Substitutions in a Minibinder Against a Rho-GAP Domain-Containing Protein

The target is a Rho-GAP domain-containing protein from Euteleostomi.

Target sequence: MDLRQTEGFHILQANDSGCNHSVAEALLIFLEALPEPVVCYELYQRCLDSSHDSRLCKQLVSQLSRPHRNVFRYLMSFLKELLKHSNNNNLTANLIATLFASLLIRPPPNMASRQSGHDRQKAINFILGFLMSADDD

Starting binder sequence: MTEEEREREERREEADAAFLAVLSDPDAGRERKLEAAAEWKRSPSSGESPEALLRRLLRVLRDVIGDDPAAEARRRRLLERAERRR

The two are predicted to dock like this:
Amino acid sequence: MDLRQTEGFHILQANDSGCNHSVAEALLIFLEALPEPVVCYELYQRCLDSSHDSRLCKQLVSQLSRPHRNVFRYLMSFLKELLKHSNNNNLTANLIATLFASLLIRPPPNMASRQSGHDRQKAINFILGFLMSADDD
Amino acid sequence: MTEEEREREERREEADAAFLAVLSDPDAGRERKLEAAAEWKRSPSSGESPEALLRRLLRVLRDVIGDDPAAEARRRRLLERAERRR
């Protein structure tokens, strides 16, 4: 994914510290380099189908392999922390979910050309649910 | 700890400090910060799982954004380390 083509890229550069945009970009670079997405391809469709219900989303995360589950939880915890340090609208939960969903939740290679805008929104909603949650059991 | 493990940890700490210094520099532009991220990623990480590598990255990033006294102290130490390399 080319970060310069991401919808929220211009907004990321307006942070008052100048650091929050760079922090998010460093994470995106790391995630792009992973050999497989954090949400394994086998769970892709279930991820989309669960995005409306926080209980189903938590169940799905519990079914990830231990390395993938740990990465997901560390990342969600950090992103929630990052959002608490934002005192303006340039780092919203929606923006962060939009940027990170595309790297964490990817269609399997045999389905990549078929991802609709509706499917993309479901992936965003999955991430957004964790970012907006008061606790992360 | 073996000598190889000590040297590897030292290189990781140097890479972390260099990355934090760039991320924290108000004069560093976007292209410089992206280059620093790529340099950090290429740093010696032999034997690190993706999970361990992420945890190390998150420690650096927390030191960039943290505003508590402990984070500020860690950030200062890392910046001093980066300056000694120059």

All structures and changes in binding described here are computational predictions rather than measurements.

The first mutant is Glu51Thr. In the binder's third helix, Glu51 lies against target Asn70 and Tyr74 and hydrogen-bonds to both. The variant should bind the target less tightly than its parent, the starting design. Thr51 only grazes target Pro67, His68 and Val71, and is probably too short to reach the glutamate's partners.

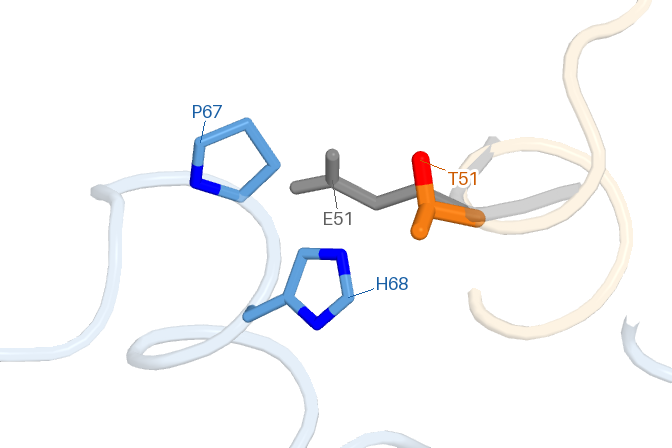
Glu51Thr near target Pro67 and His68, with the old binder overlaid on the new pose, the old side chain gray, the new one orange and target residues blue. Only one of the repeated predictions is pictured each time, with dashes for its possible hydrogen bonds; only those that persist from model to model count as bonds in the text.

Leu58Lys alters a residue farther along the same helix, where the leucine rests on the rings of target Tyr74 and Phe78. If this substitution were made, binding would probably be severely compromised. The mutant cannot be placed on the target with confidence. A likely reason is the cost of burying a charged amino group against an aromatic surface.

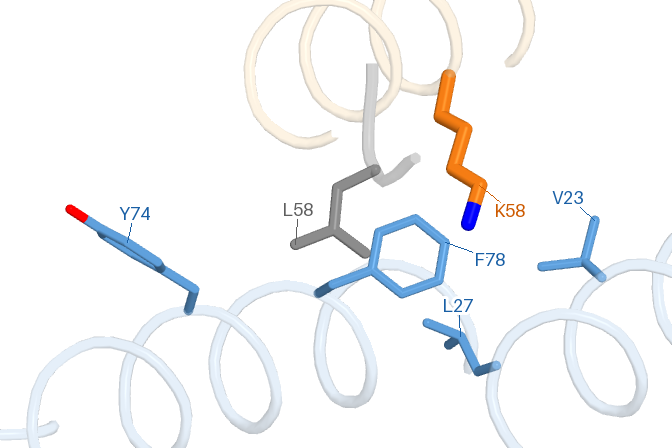
Leu58Lys overlaid on the parent's pose, with target Val23, Leu27, Tyr74 and Phe78.

Near the end of this helix, Ile65Phe replaces a side chain that sits among target Val23, Phe78, Leu82 and His85. Scoring the mutant suggests much poorer binding, and no reliable pose emerges. Both residues are hydrophobic, so the difficulty is presumably shape: a rigid ring needs more room than this site seems to offer.

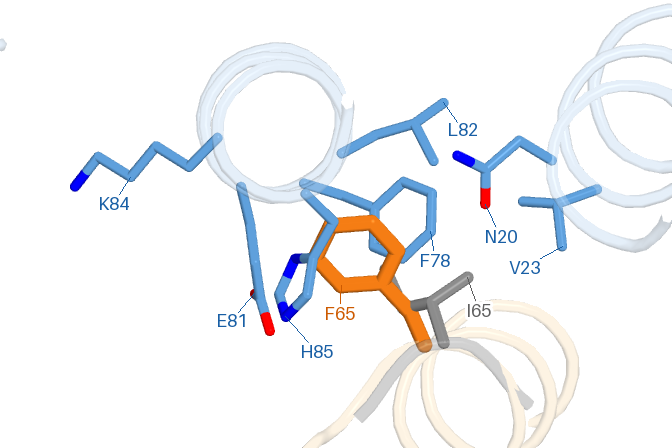
Ile65Phe overlaid on the parent's pose, with target residues including Val23, Phe78, Leu82 and His85.

Binder Leu54, also in the third helix, contacts target Phe30 and Val71. What is modeled next is Leu54Ala, and it appears to leave binding essentially unaffected. Alanine still touches both residues, while at target Tyr74, binder Arg55 gains a hydrogen bond and binder Glu51 loses its packing. A methyl group may be enough here. With no clear gain, the parent keeps its leucine.

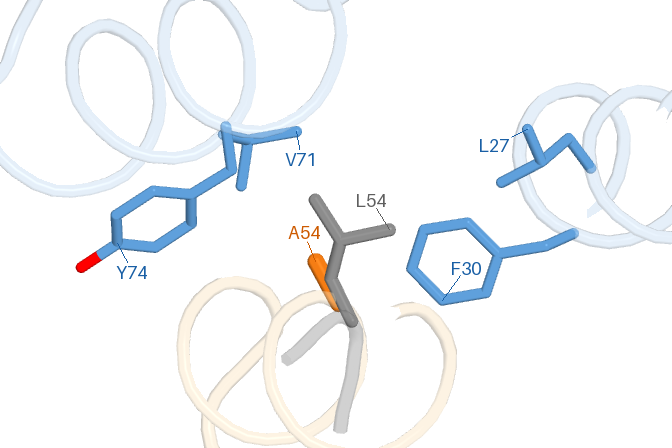
Leu54Ala with target Leu27, Phe30, Val71 and Tyr74.

Val64Phe changes a third-helix residue that lies against target Cys19 and Val23. For this variant, the predicted strength of binding shrinks. Phenylalanine keeps the same partners, and new contacts form from binder Ala37 to target Ile29 and from binder Arg55 to target Tyr74. These do not explain the decline, although the ring may simply fit less comfortably than valine.

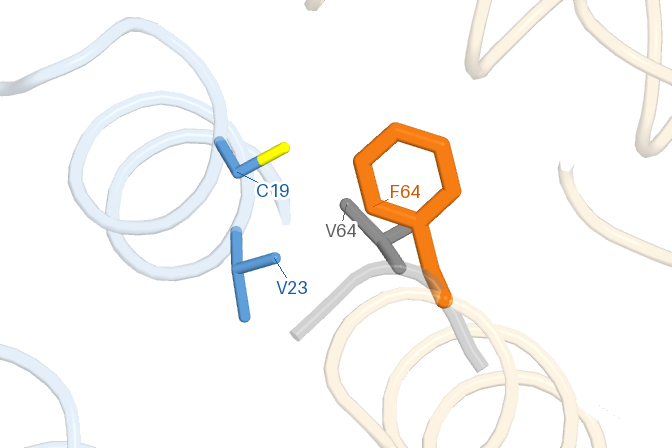
Val64Phe with target Cys19 and Val23.

Leu23Ser falls in the binder's first helix, where the leucine only brushes target Cys19 and Ser22. The variant should bind far less tightly than the parent. Its position on the target becomes uncertain, a surprising result for so light a contact. The leucine may help hold the binder's own helices together, a job that a small polar residue would do poorly.

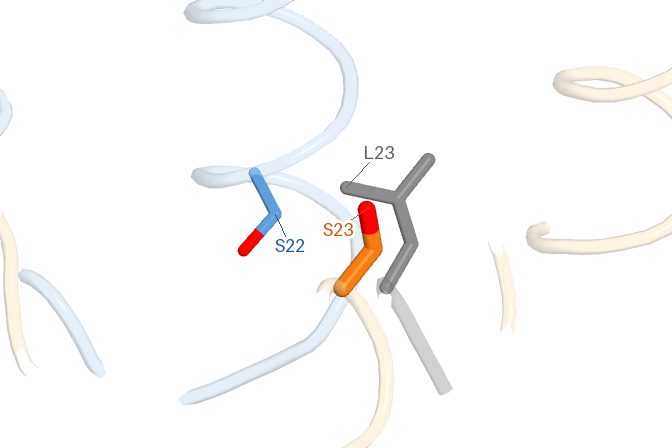
Leu23Ser with target Ser22.

In the binder's second helix, Lys41Arg exchanges one positive side chain for another at a position touching target Ala33. If this change were made, binding would probably be improved. Arginine keeps that contact and adds no new partner, so the contacts leave the gain unexplained; its broad, flat guanidinium group may cover the surface better. This mutant becomes the parent.

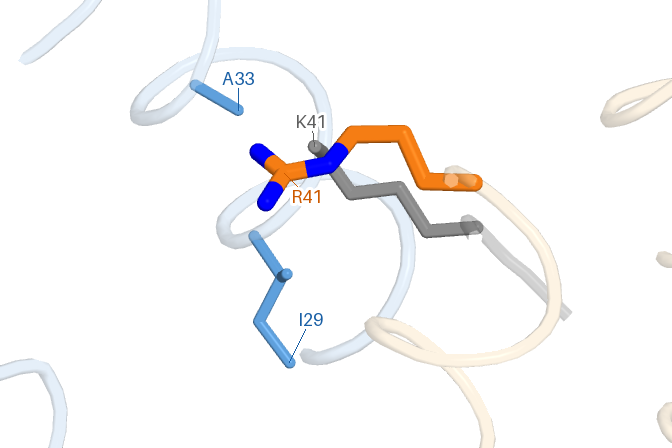
Lys41Arg with target Ile29 and Ala33.

Leu57Tyr replaces a third-helix leucine that nestles against target Leu27 and Phe30. Scoring it suggests far poorer binding than that of the Arg41 parent. No dependable pose is found. In this background, the larger ring and its hydroxyl may be hard to accommodate on the nonpolar patch.

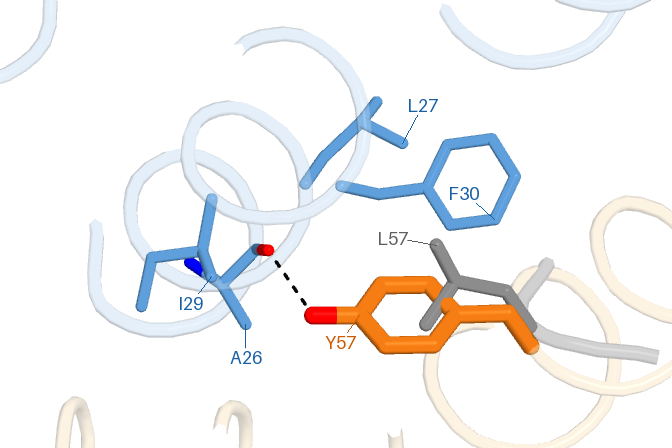
Leu57Tyr with target Ala26, Leu27, Ile29 and Phe30.

The next mutant returns to binder Leu54, which lies on target Phe30 and Val71. What is modeled is Leu54Arg, and it appears to impair binding greatly. The binder again has no trustworthy placement. Arginine brings both length and charge to a hydrophobic site, and either could account for the loss.

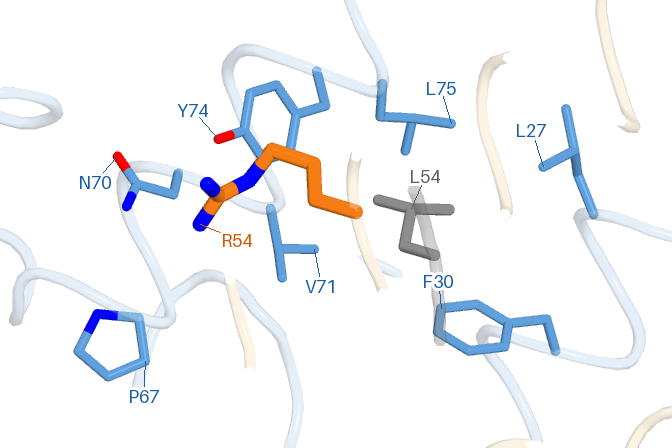
Leu54Arg overlaid on the parent's pose, with target residues including Leu27, Phe30, Val71 and Tyr74.

Leu54Phe puts an aromatic ring in place of the same leucine, beside target Phe30 and Val71. For this variant, the computed strength of binding falls sharply. The ring keeps those contacts and also reaches target Leu27, Tyr74 and Leu75, but binder Leu57 loses its hold on Leu27. Since alanine is tolerated here, excess bulk is the likely problem. A side chain can touch more of the target while displacing its neighbors.

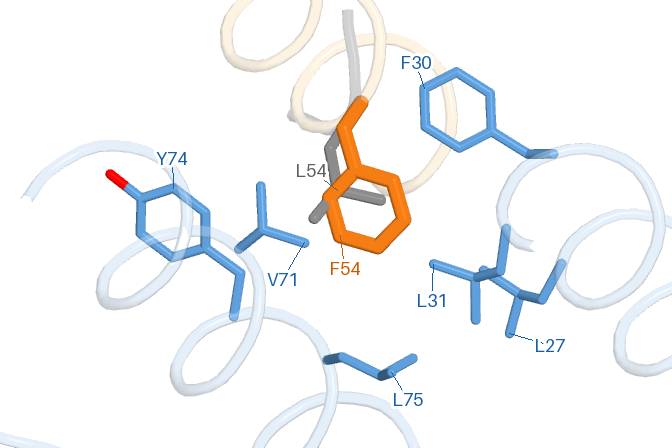
Leu54Phe with target residues including Leu27, Phe30, Val71, Tyr74 and Leu75.

Leu58Met makes a nonpolar exchange at the binder position facing target Tyr74 and Phe78. The variant should bind much less tightly than the parent. Methionine retains both contacts and extends to target Leu75, yet binder Glu51 loses its hydrogen bond and packing with Tyr74, and binder Val64 parts from target Cys19. Together with the lysine result, this suggests that the site needs leucine's compact, branched shape as well as its hydrophobicity.

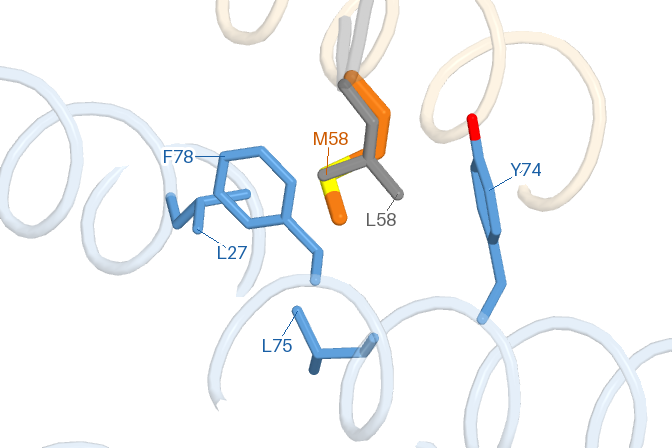
Leu58Met with target Leu27, Tyr74, Leu75 and Phe78.

In the current parent, Glu31 of the binder's second helix forms a salt bridge with target Arg4. If Glu31Ser were made, binding would probably be almost untouched. Serine makes no lasting contact with the target, so the bridge seems to contribute little, as is common for ion pairs exposed to water. The parent stays as it is.

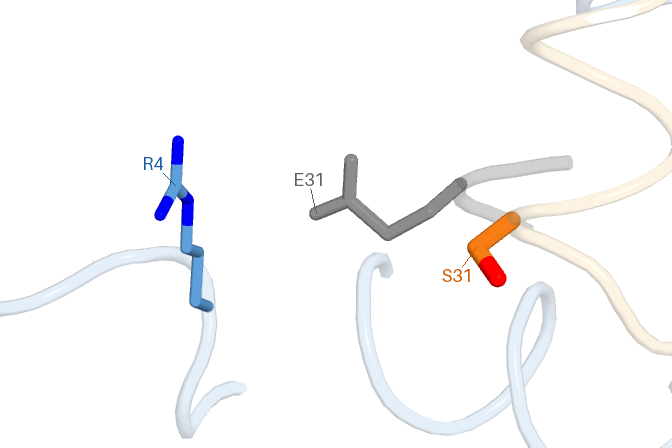
Glu31Ser with target Arg4.

One helical turn away, Leu34Ile changes a binder residue that now rests on target Ile29. Scoring the mutant suggests essentially unchanged binding. Isoleucine makes the same contact, and the spot apparently does not distinguish between the two isomers. The substitution is not carried forward.

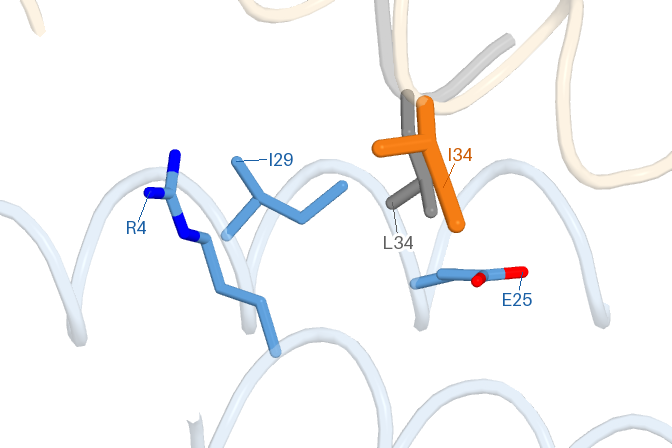
Leu34Ile with target Arg4, Glu25 and Ile29.

Glu51Ser revisits the binder glutamate that hydrogen-bonds to target Asn70 and Tyr74. When this substitution is modeled, it appears to impair binding. Serine makes only glancing contact with target Asn70, Val71 and Tyr74. As with threonine, a hydroxyl on a short side chain seems unable to stand in for the longer carboxylate.

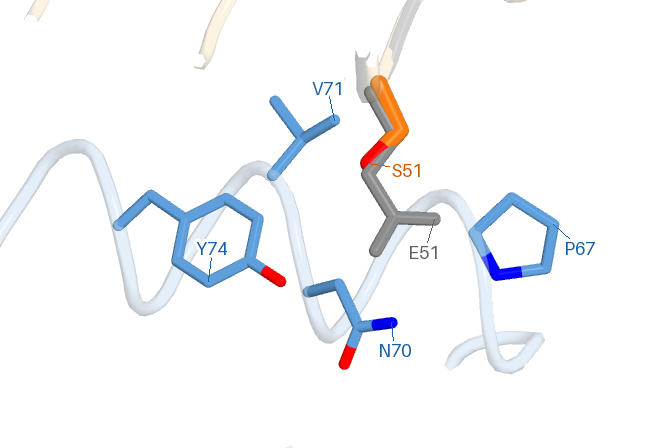
Glu51Ser with target Pro67, Asn70, Val71 and Tyr74.

Leu34Arg places a charge at the second-helix position that contacts target Ile29. For this variant, the predicted strength of binding grows. Arg34 itself only skims target Glu25 and Ile29, but binder Arg41 now packs against Ile29, and binder Leu61 against target Ala26. The gain may come from this closer seating, perhaps helped by attraction to Glu25, although no salt bridge appears. The mutant, carrying Leu34Arg/Lys41Arg, becomes the parent.

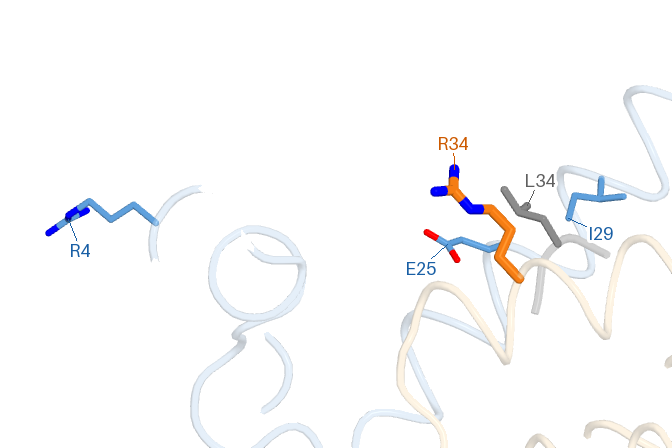
Leu34Arg with target Arg4, Glu25 and Ile29.

Leu57Tyr is now made in this parent, where binder Leu57 still lies against target Leu27 and Phe30. The variant should bind about as well as the parent. Tyrosine packs against target Ala26 and Phe30 and hydrogen-bonds to the backbone of Ala26. Binder Leu23 also gains contact with Ala26, while binder Phe19 and Ala37 lose it, so gains and losses may cancel. The contrast with the earlier tyrosine mutant suggests that tolerance here depends on the residue at binder position 34. Leucine is retained.

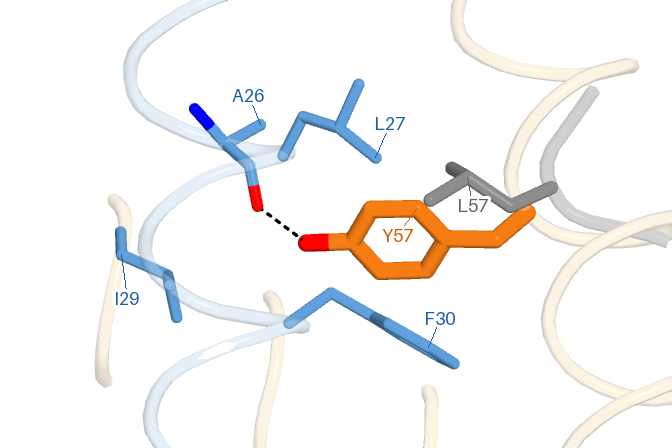
Leu57Tyr in the Arg34 parent, with target Ala26, Leu27, Ile29 and Phe30.

Leu54Phe is likewise repeated, replacing the leucine that touches target Phe30 and Val71. If it were made in this parent, binding would probably be compromised, though less severely than before. The ring again spreads onto target Leu27, Tyr74 and Leu75. The binder's second helix gains contacts with target Phe9, Ser22 and Glu25, but binder Phe19 and Ala37 leave target Ala26, and binder Arg41 leaves target Ile29. The extra bulk probably shifts how the binder sits.

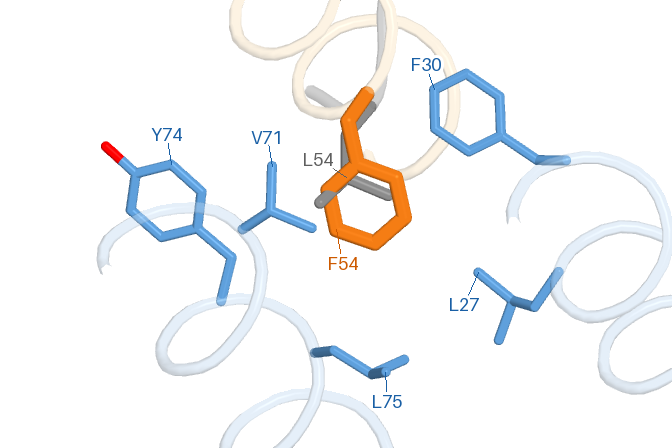
Leu54Phe in the Arg34 parent, with target Leu27, Phe30, Val71, Tyr74 and Leu75.

Ala52Glu alters a third-helix residue that has no persistent contact with the target. Scoring it suggests little or no change in binding. The glutamate finds no partner either and presumably points into solvent, where a charge is easily accommodated. The parent is unchanged.

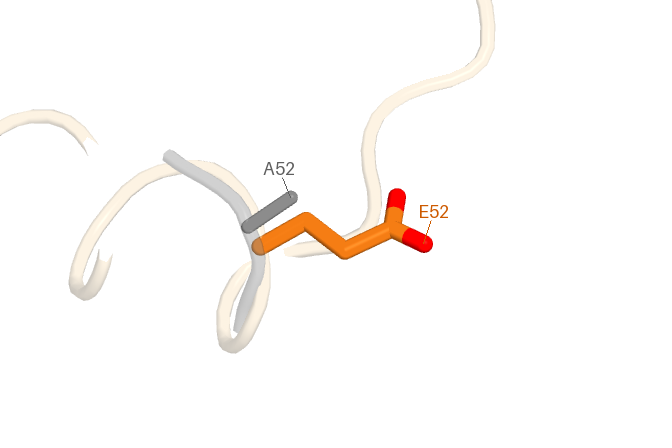
Ala52Glu, with no target residue close enough to be drawn.

Asp27Gly lies in the loop between the binder's first two helices, where the aspartate makes no steady contact with the target. The modeled substitution appears to leave binding much as it was. Glycine also stays clear of the target, and although binder Ile65 loses contact with target Val23, the loop seems to tolerate the added flexibility. The aspartate is kept.

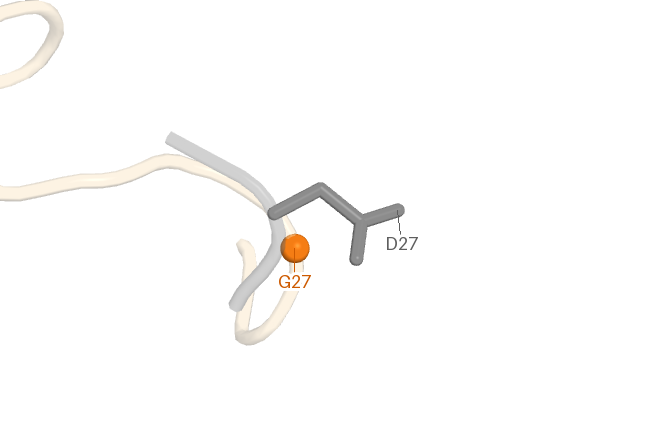
Asp27Gly, with no target residue near enough to be shown.

The best design overall is therefore Leu34Arg/Lys41Arg. It is predicted to bind far better than the starting design, and its interface is modeled with confidence.

Final binder sequence: MTEEEREREERREEADAAFLAVLSDPDAGRERKREAAAEWRRSPSSGESPEALLRRLLRVLRDVIGDDPAAEARRRRLLERAERRR

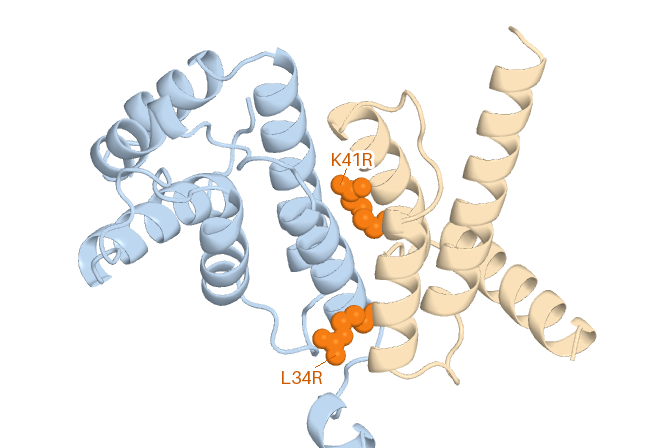
The final complex, with the target pale blue, the binder pale orange and the Leu34Arg and Lys41Arg side chains as orange spheres.

The predictions favor a binder whose third helix lays closely fitted aliphatic side chains on the target's hydrophobic surface. Binder Leu54 and Leu57 cover target Phe30, Leu58 meets target Tyr74 and Phe78, and Val64 and Ile65 occupy the region around target Val23. Position 58 prefers leucine to lysine or methionine, and positions 64 and 65 prefer their smaller, branched residues to phenylalanine. Position 54 accepts leucine or alanine but disfavors phenylalanine and arginine, while position 57 tolerates tyrosine only in the design with Arg34. Binder Leu53 and Leu61 also belong to this surface, and binder Arg62 forms a salt bridge with target Glu81, but their importance is untested.

Around this core, the predictions favor glutamate at binder position 51, long enough to hydrogen-bond to target Asn70 and Tyr74, and arginine at positions 34 and 41, near target Glu25, Ile29 and Ala33. Binder Leu23 is worth preserving despite its light contact, whereas positions 27, 31 and 52 are indifferent to the substitutions tried. The changes to avoid are buried charge, added bulk in the hydrophobic core and a shortened side chain at position 51.